Engineer: How does a binder cover a surface where oily aromatic side chains sit among hydroxyls and charges, without stranding polar groups away from water? That is the problem at this site on a transcriptional regulator from Chitinophagaceae.

The target sequence is: MLESRHFYNFFAAISEDPRINTTHISLYFSLLHFWEAHEFAIPLQVFSHDIMPLAKILSTTTYHQRLKDLNEFGYIRYEPSYKRNVGSKIYMQLNDLSTKATANT

The starting design, a 92-residue minibinder, is: DEEEEEEDEEEIRRLERRIALLMEMFEAFVATVFALARRPGGRNPETRRRMRRRLGAIFRYHMELAIEALERLFRRLERAQRRLEERRRRRQ

The predicted pose of the binder on its target:
């Protein structure tokens, strides 16, 4: 259960971050809920129309700004898609720590 | 046959893992909401009341989502366990 420590550390950081408001929290947990519904797939592929109702966000401008905030603050990694039929990729910052993937030459 | 039993066993393990993770995520969510509710909200009483109302709505809404998801997962788990038991009985 390596992943359970990530959840508690991550939520503790968010709860103490003064940049985070209630809209960020609602968005973040909606992403977690959607991620569970997709069996915690990595990456999570999302469309705004799937997440905005869950997060109770009415404006796509607000939605994208809050996603960019979470990405800039380091709580998710957000890779937008420019293809209509392909969702944006989101990594929920549950790290796969592959510390042995790189060796000095 | 044995392939069908193995598929049921794998599904059961997947569902058990999802239930455990969802429970841990919800526990962390609850702790976060309570921590935010205890945060000093500045000097403006109206701003503090608005924040607490929004936290309450977020908490209630996401609690309902988590409960519904857990109920769905437990029903799927029970069905998978019954299928596995029935297959094992037919092989005896």

Analyst: Every structure and outcome here is computed, with effects on binding inferred from models of the complex rather than measured. Each step is compared with the baseline, the best design so far.

Engineer: In the binder's first helix, Thr32 rests against the target's Ser15 and Ile25. What happens with glutamate in place of Thr32?

Analyst: It ranks far lower, and no reliable bound arrangement emerges. A longer, charged side chain is probably hard to bury beside the target's Ile25.

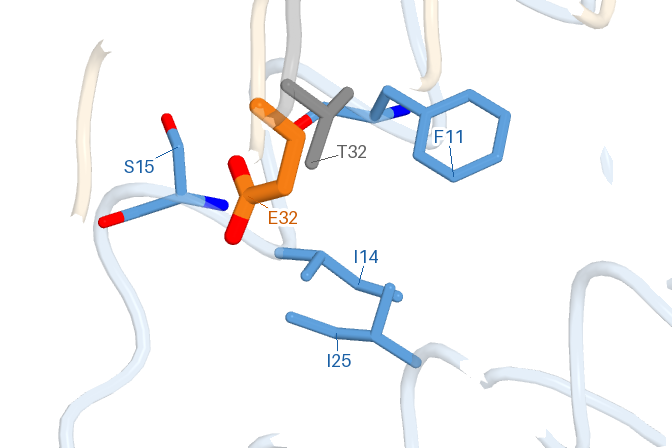
Glutamate in place of Thr32, with the old side chain gray, the new one orange, and target Phe11, Ile14, Ser15 and Ile25 blue. Throughout, dashed lines are the polar contacts of just the one model drawn; some don't hold up in repeat predictions, and the text doesn't count them.

Engineer: The binder's Phe29 meets the target's own Phe29. What about tryptophan in place of binder Phe29?

Analyst: That underperforms in silico. Tryptophan keeps the contact and also reaches target Ile25, so the larger ring may simply fit less comfortably.

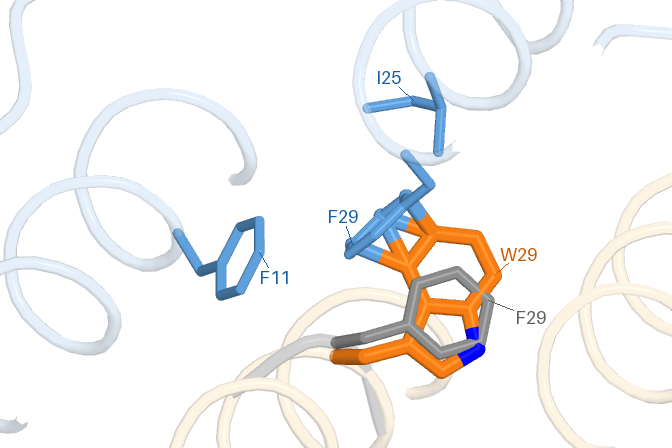
Tryptophan in place of binder Phe29, with target Phe11, Ile25 and Phe29.

Engineer: On the binder's second helix, His62 lies against target Phe29 and Ser30. How does isoleucine in place of His62 fare?

Analyst: It is predicted to impair binding severely, leaving the binder's placement uncertain. A branched side chain may be a poor match for space that held a flat ring.

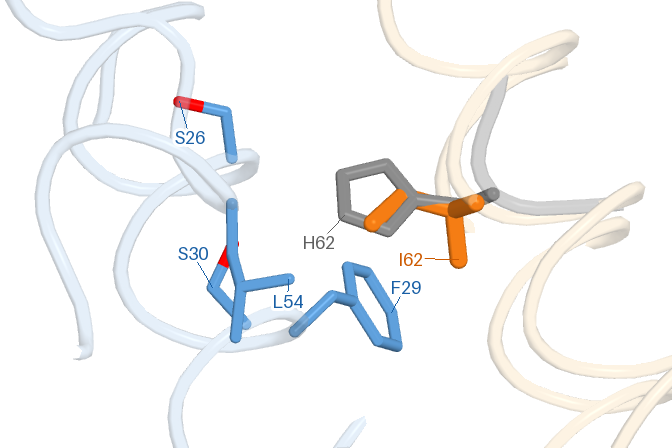
Isoleucine in place of His62, with target Ser26, Phe29, Ser30 and Leu54.

Engineer: A turn away, Ile58 contacts target Thr22 and Ser26. And alanine in place of Ile58?

Analyst: The predicted effect is negative. Alanine only grazes target Ser26. Backbone hydrogen bonds to the target appear elsewhere, but apparently cannot make up for the lost packing.

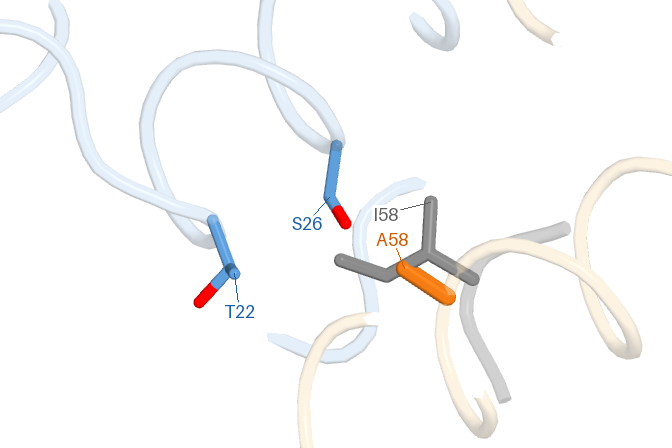
Alanine in place of Ile58, with target Thr22 and Ser26.

Engineer: Leu55, in the same helix, also touches target Thr22. What does proline in place of Leu55 do?

Analyst: It underperforms badly in silico, with no dependable model of the complex. Proline lacks the backbone hydrogen that helical bonding needs, so it probably distorts this helix.

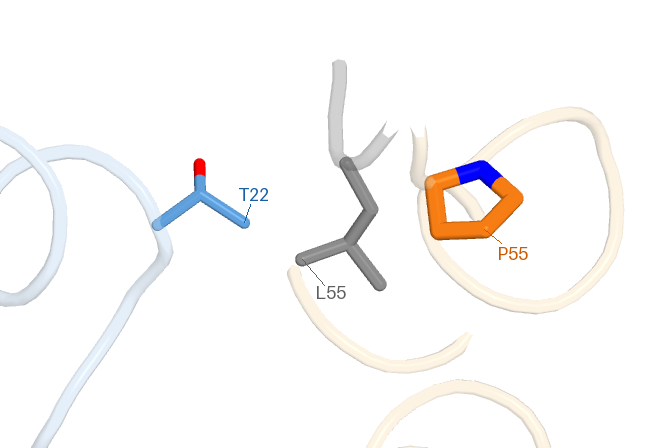
Proline in place of Leu55, with target Thr22.

Engineer: Farther along, Leu73 just brushes target Glu36. What about phenylalanine in place of Leu73?

Analyst: The design ranks lower. The ring makes fuller contact with that glutamate, but may shield its charge from water without offering a polar partner.

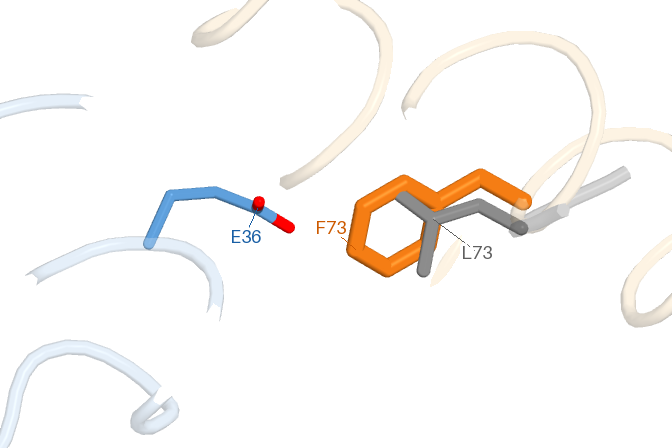
Phenylalanine in place of Leu73, with target Glu36.

Engineer: Back at the histidine beside target Phe29 and Ser30, how does phenylalanine in place of His62 compare?

Analyst: It ranks about level, so histidine stays. Phenylalanine keeps both contacts and adds target Ser26. Taken with the isoleucine result, this suggests that a flat ring matters more here than histidine's polarity.

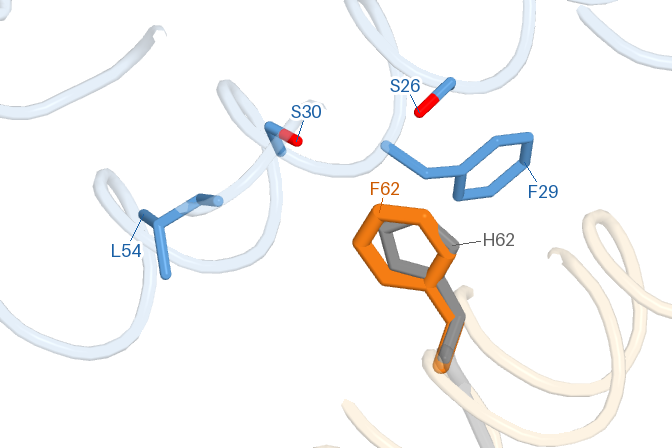
Phenylalanine in place of His62, with target Ser26, Phe29, Ser30 and Leu54.

Engineer: In the binder's first helix, Leu36 leans on target Ile25. What comes of alanine in place of Leu36?

Analyst: The predicted effect is neutral, and the baseline stands. Alanine scarcely reaches target Ile14 and Ile25, while other contacts shift. Leucine may contribute little, or those shifts may compensate.

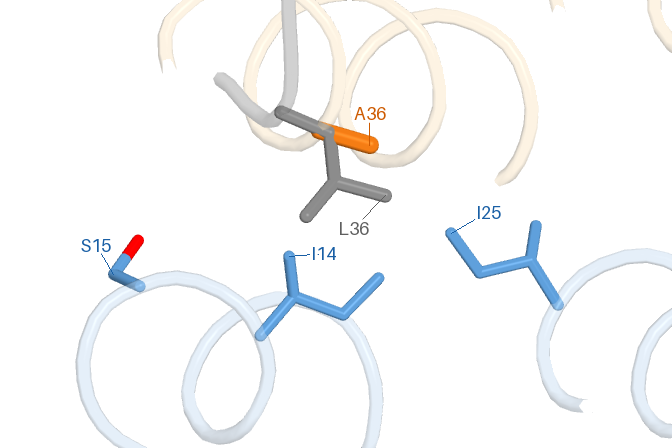
Alanine in place of Leu36, with target Ile14, Ser15 and Ile25.

Engineer: And methionine in place of Leu36, at that same contact with target Ile25?

Analyst: This substitution is predicted to improve binding and enters the baseline. Methionine retains target Ile25 and extends to Asn21 and Thr22. Its flexible, unbranched chain plausibly covers surface that both leucine and alanine miss.

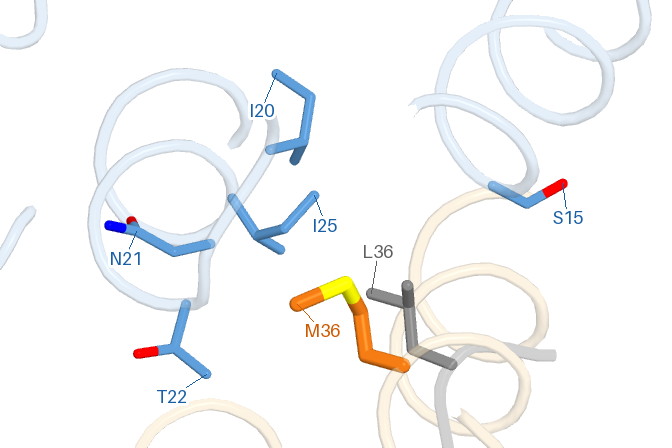
Methionine in place of Leu36, with target Ser15, Ile20, Asn21, Thr22 and Ile25.

Engineer: Earlier in that helix, Glu24 sits against target Ser4. What about valine in place of Glu24?

Analyst: It outperforms the baseline in silico and is carried forward with Met36. Valine touches target Ser4, Phe7 and Tyr8. A compact nonpolar group likely suits those rings better than a carboxylate does.

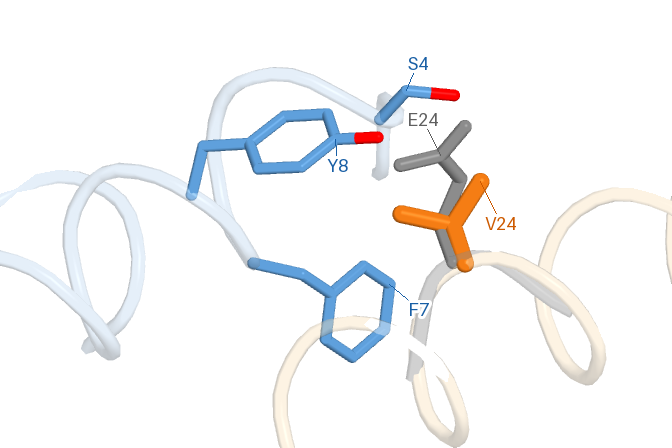
Valine in place of Glu24, with target Ser4, Phe7 and Tyr8.

Engineer: Tyr61, on the binder's second helix, lies along target Leu54 and Lys56. How does asparagine in place of Tyr61 fare?

Analyst: It ranks higher and joins the baseline. Asparagine hydrogen-bonds to the backbone of target Leu54 and still contacts Lys56. Either that bond or the removal of a bulky ring could be responsible; this step cannot separate them.

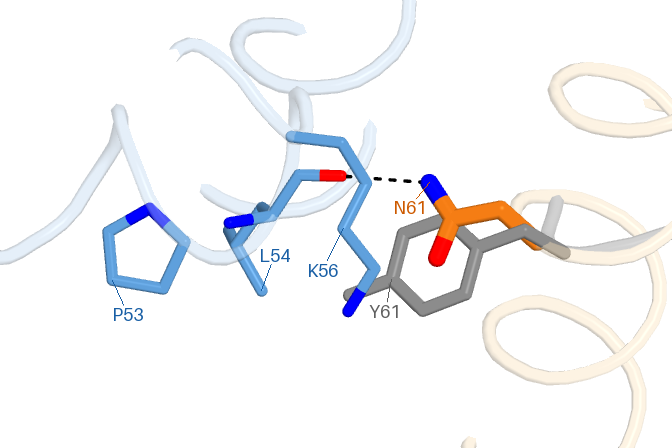
Asparagine in place of Tyr61, with target Pro53, Leu54 and Lys56.

Engineer: A turn onward, Leu65 meets target His33 and Leu54. What happens with phenylalanine in place of Leu65?

Analyst: It is predicted to impair binding. The ring has the same partners, but binder Leu21 loses target Phe7 while binder Ala35 gains target Phe11. The extra bulk may nudge the binder out of position.

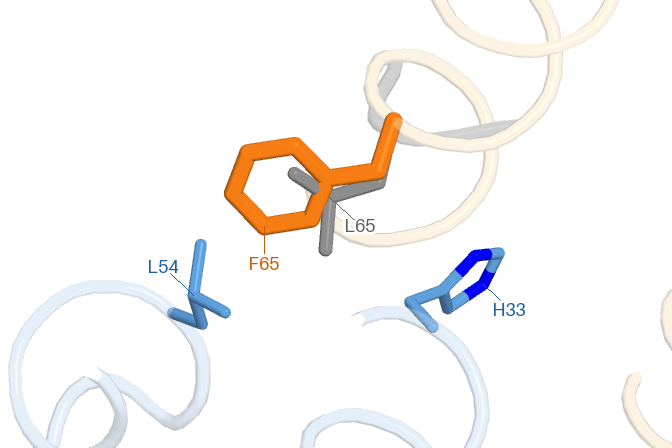
Phenylalanine in place of Leu65, with target His33 and Leu54.

Engineer: In the current baseline, Arg54 on that helix hydrogen-bonds to target Thr23. What about glutamate in place of Arg54?

Analyst: The ranking hardly moves, and arginine remains. Glutamate instead contacts and hydrogen-bonds to target Thr22. Threonine hydroxyls can donate or accept such bonds, which may explain why either charge is tolerated.

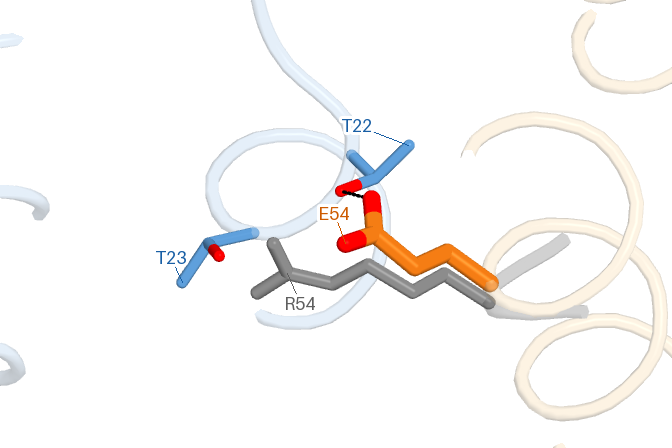
Glutamate in place of Arg54, with target Thr22 and Thr23.

Engineer: Ala31, in the binder's first helix, touches target Phe11. And phenylalanine in place of Ala31?

Analyst: It performs comparably in silico and is not kept. The ring meets the same partner, while binder His62 loses contact with target Ser26. The added bulk seems to bring no net benefit.

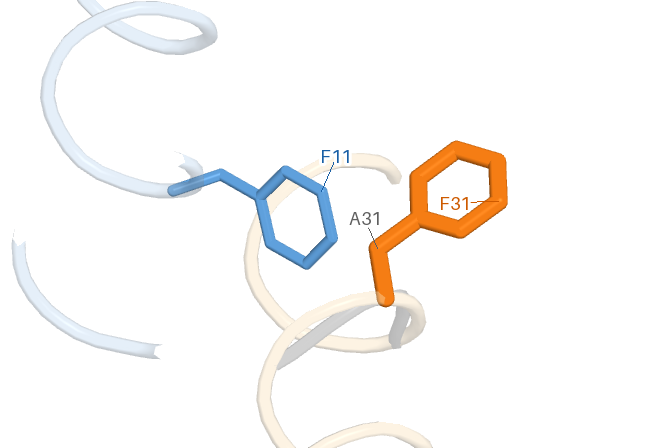
Phenylalanine in place of Ala31, with target Phe11.

Engineer: Arg17, also in that helix, contacts target Met1 and hydrogen-bonds to the backbone of target Leu2. What does phenylalanine in place of Arg17 do?

Analyst: Predicted binding is essentially unchanged, so arginine stays. Phenylalanine only skims target Leu2, and binder Leu21 loses target Glu3. These contacts at the target's chain end probably count for little.

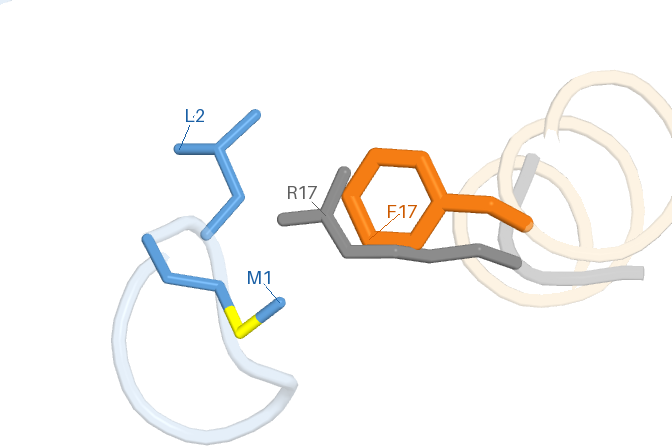
Phenylalanine in place of Arg17, with target Met1 and Leu2.

Engineer: Binder Asn61 bonds to the backbone of target Leu54 and touches target Lys56. What about alanine in place of Asn61?

Analyst: The two rank about equally, and asparagine is retained. Alanine keeps the lysine contact without the hydrogen bond, and binder Met25 gains target His33. The earlier gain therefore seems more likely to come from removing tyrosine than from forming that bond.

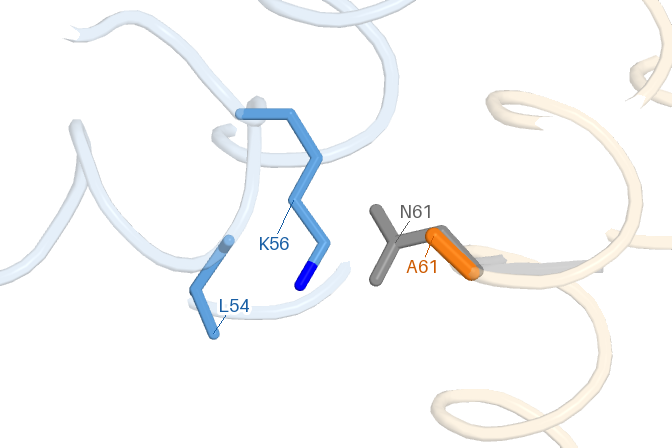
Alanine in place of Asn61, with target Leu54 and Lys56.

Engineer: Which design is best overall?

Analyst: The one with methionine in place of Leu36, valine in place of Glu24 and asparagine in place of Tyr61. It ranks far higher than the start, and its interface is predicted with confidence.

Its sequence is: DEEEEEEDEEEIRRLERRIALLMVMFEAFVATVFAMARRPGGRNPETRRRMRRRLGAIFRNHMELAIEALERLFRRLERAQRRLEERRRRRQ

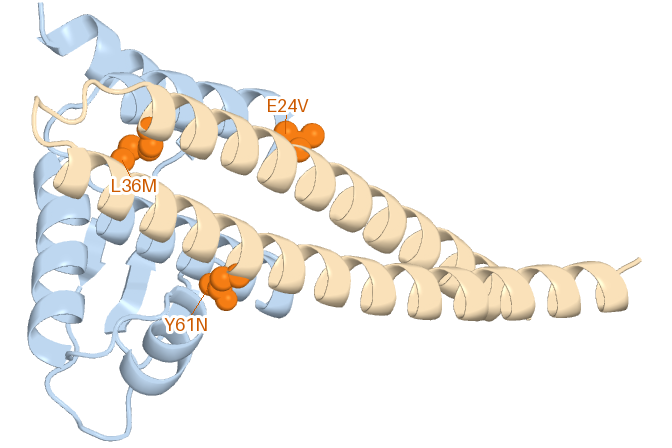
The whole final complex, with the target pale blue, the binder pale orange and the side chains that differ from the start as orange spheres.

Engineer: So what does this target want from a binder?

Analyst: The predictions favor two helices with closely fitted, largely nonpolar faces. On the first, they favor compact Val24 against target Phe7 and Tyr8, phenylalanine at position 29, small uncharged Thr32 beside target Ile25, and flexible Met36 reaching target Asn21 and Thr22.

On the second, they favor Leu55 and Ile58 over target Thr22, a small residue at 61, a flat ring at 62 against target Phe29, and leucine at 65. Binder positions 17, 31 and 54 look more forgiving. Binder Arg18 and Arg76 form modelled salt bridges with target glutamates, though no substitution tests their importance.

The changes to avoid, by these predictions, are glutamate at binder position 24 or 32, proline at 55, trimming 58 to alanine, tyrosine at 61, isoleucine at 62, and larger aromatic side chains at 29, 65 or 73.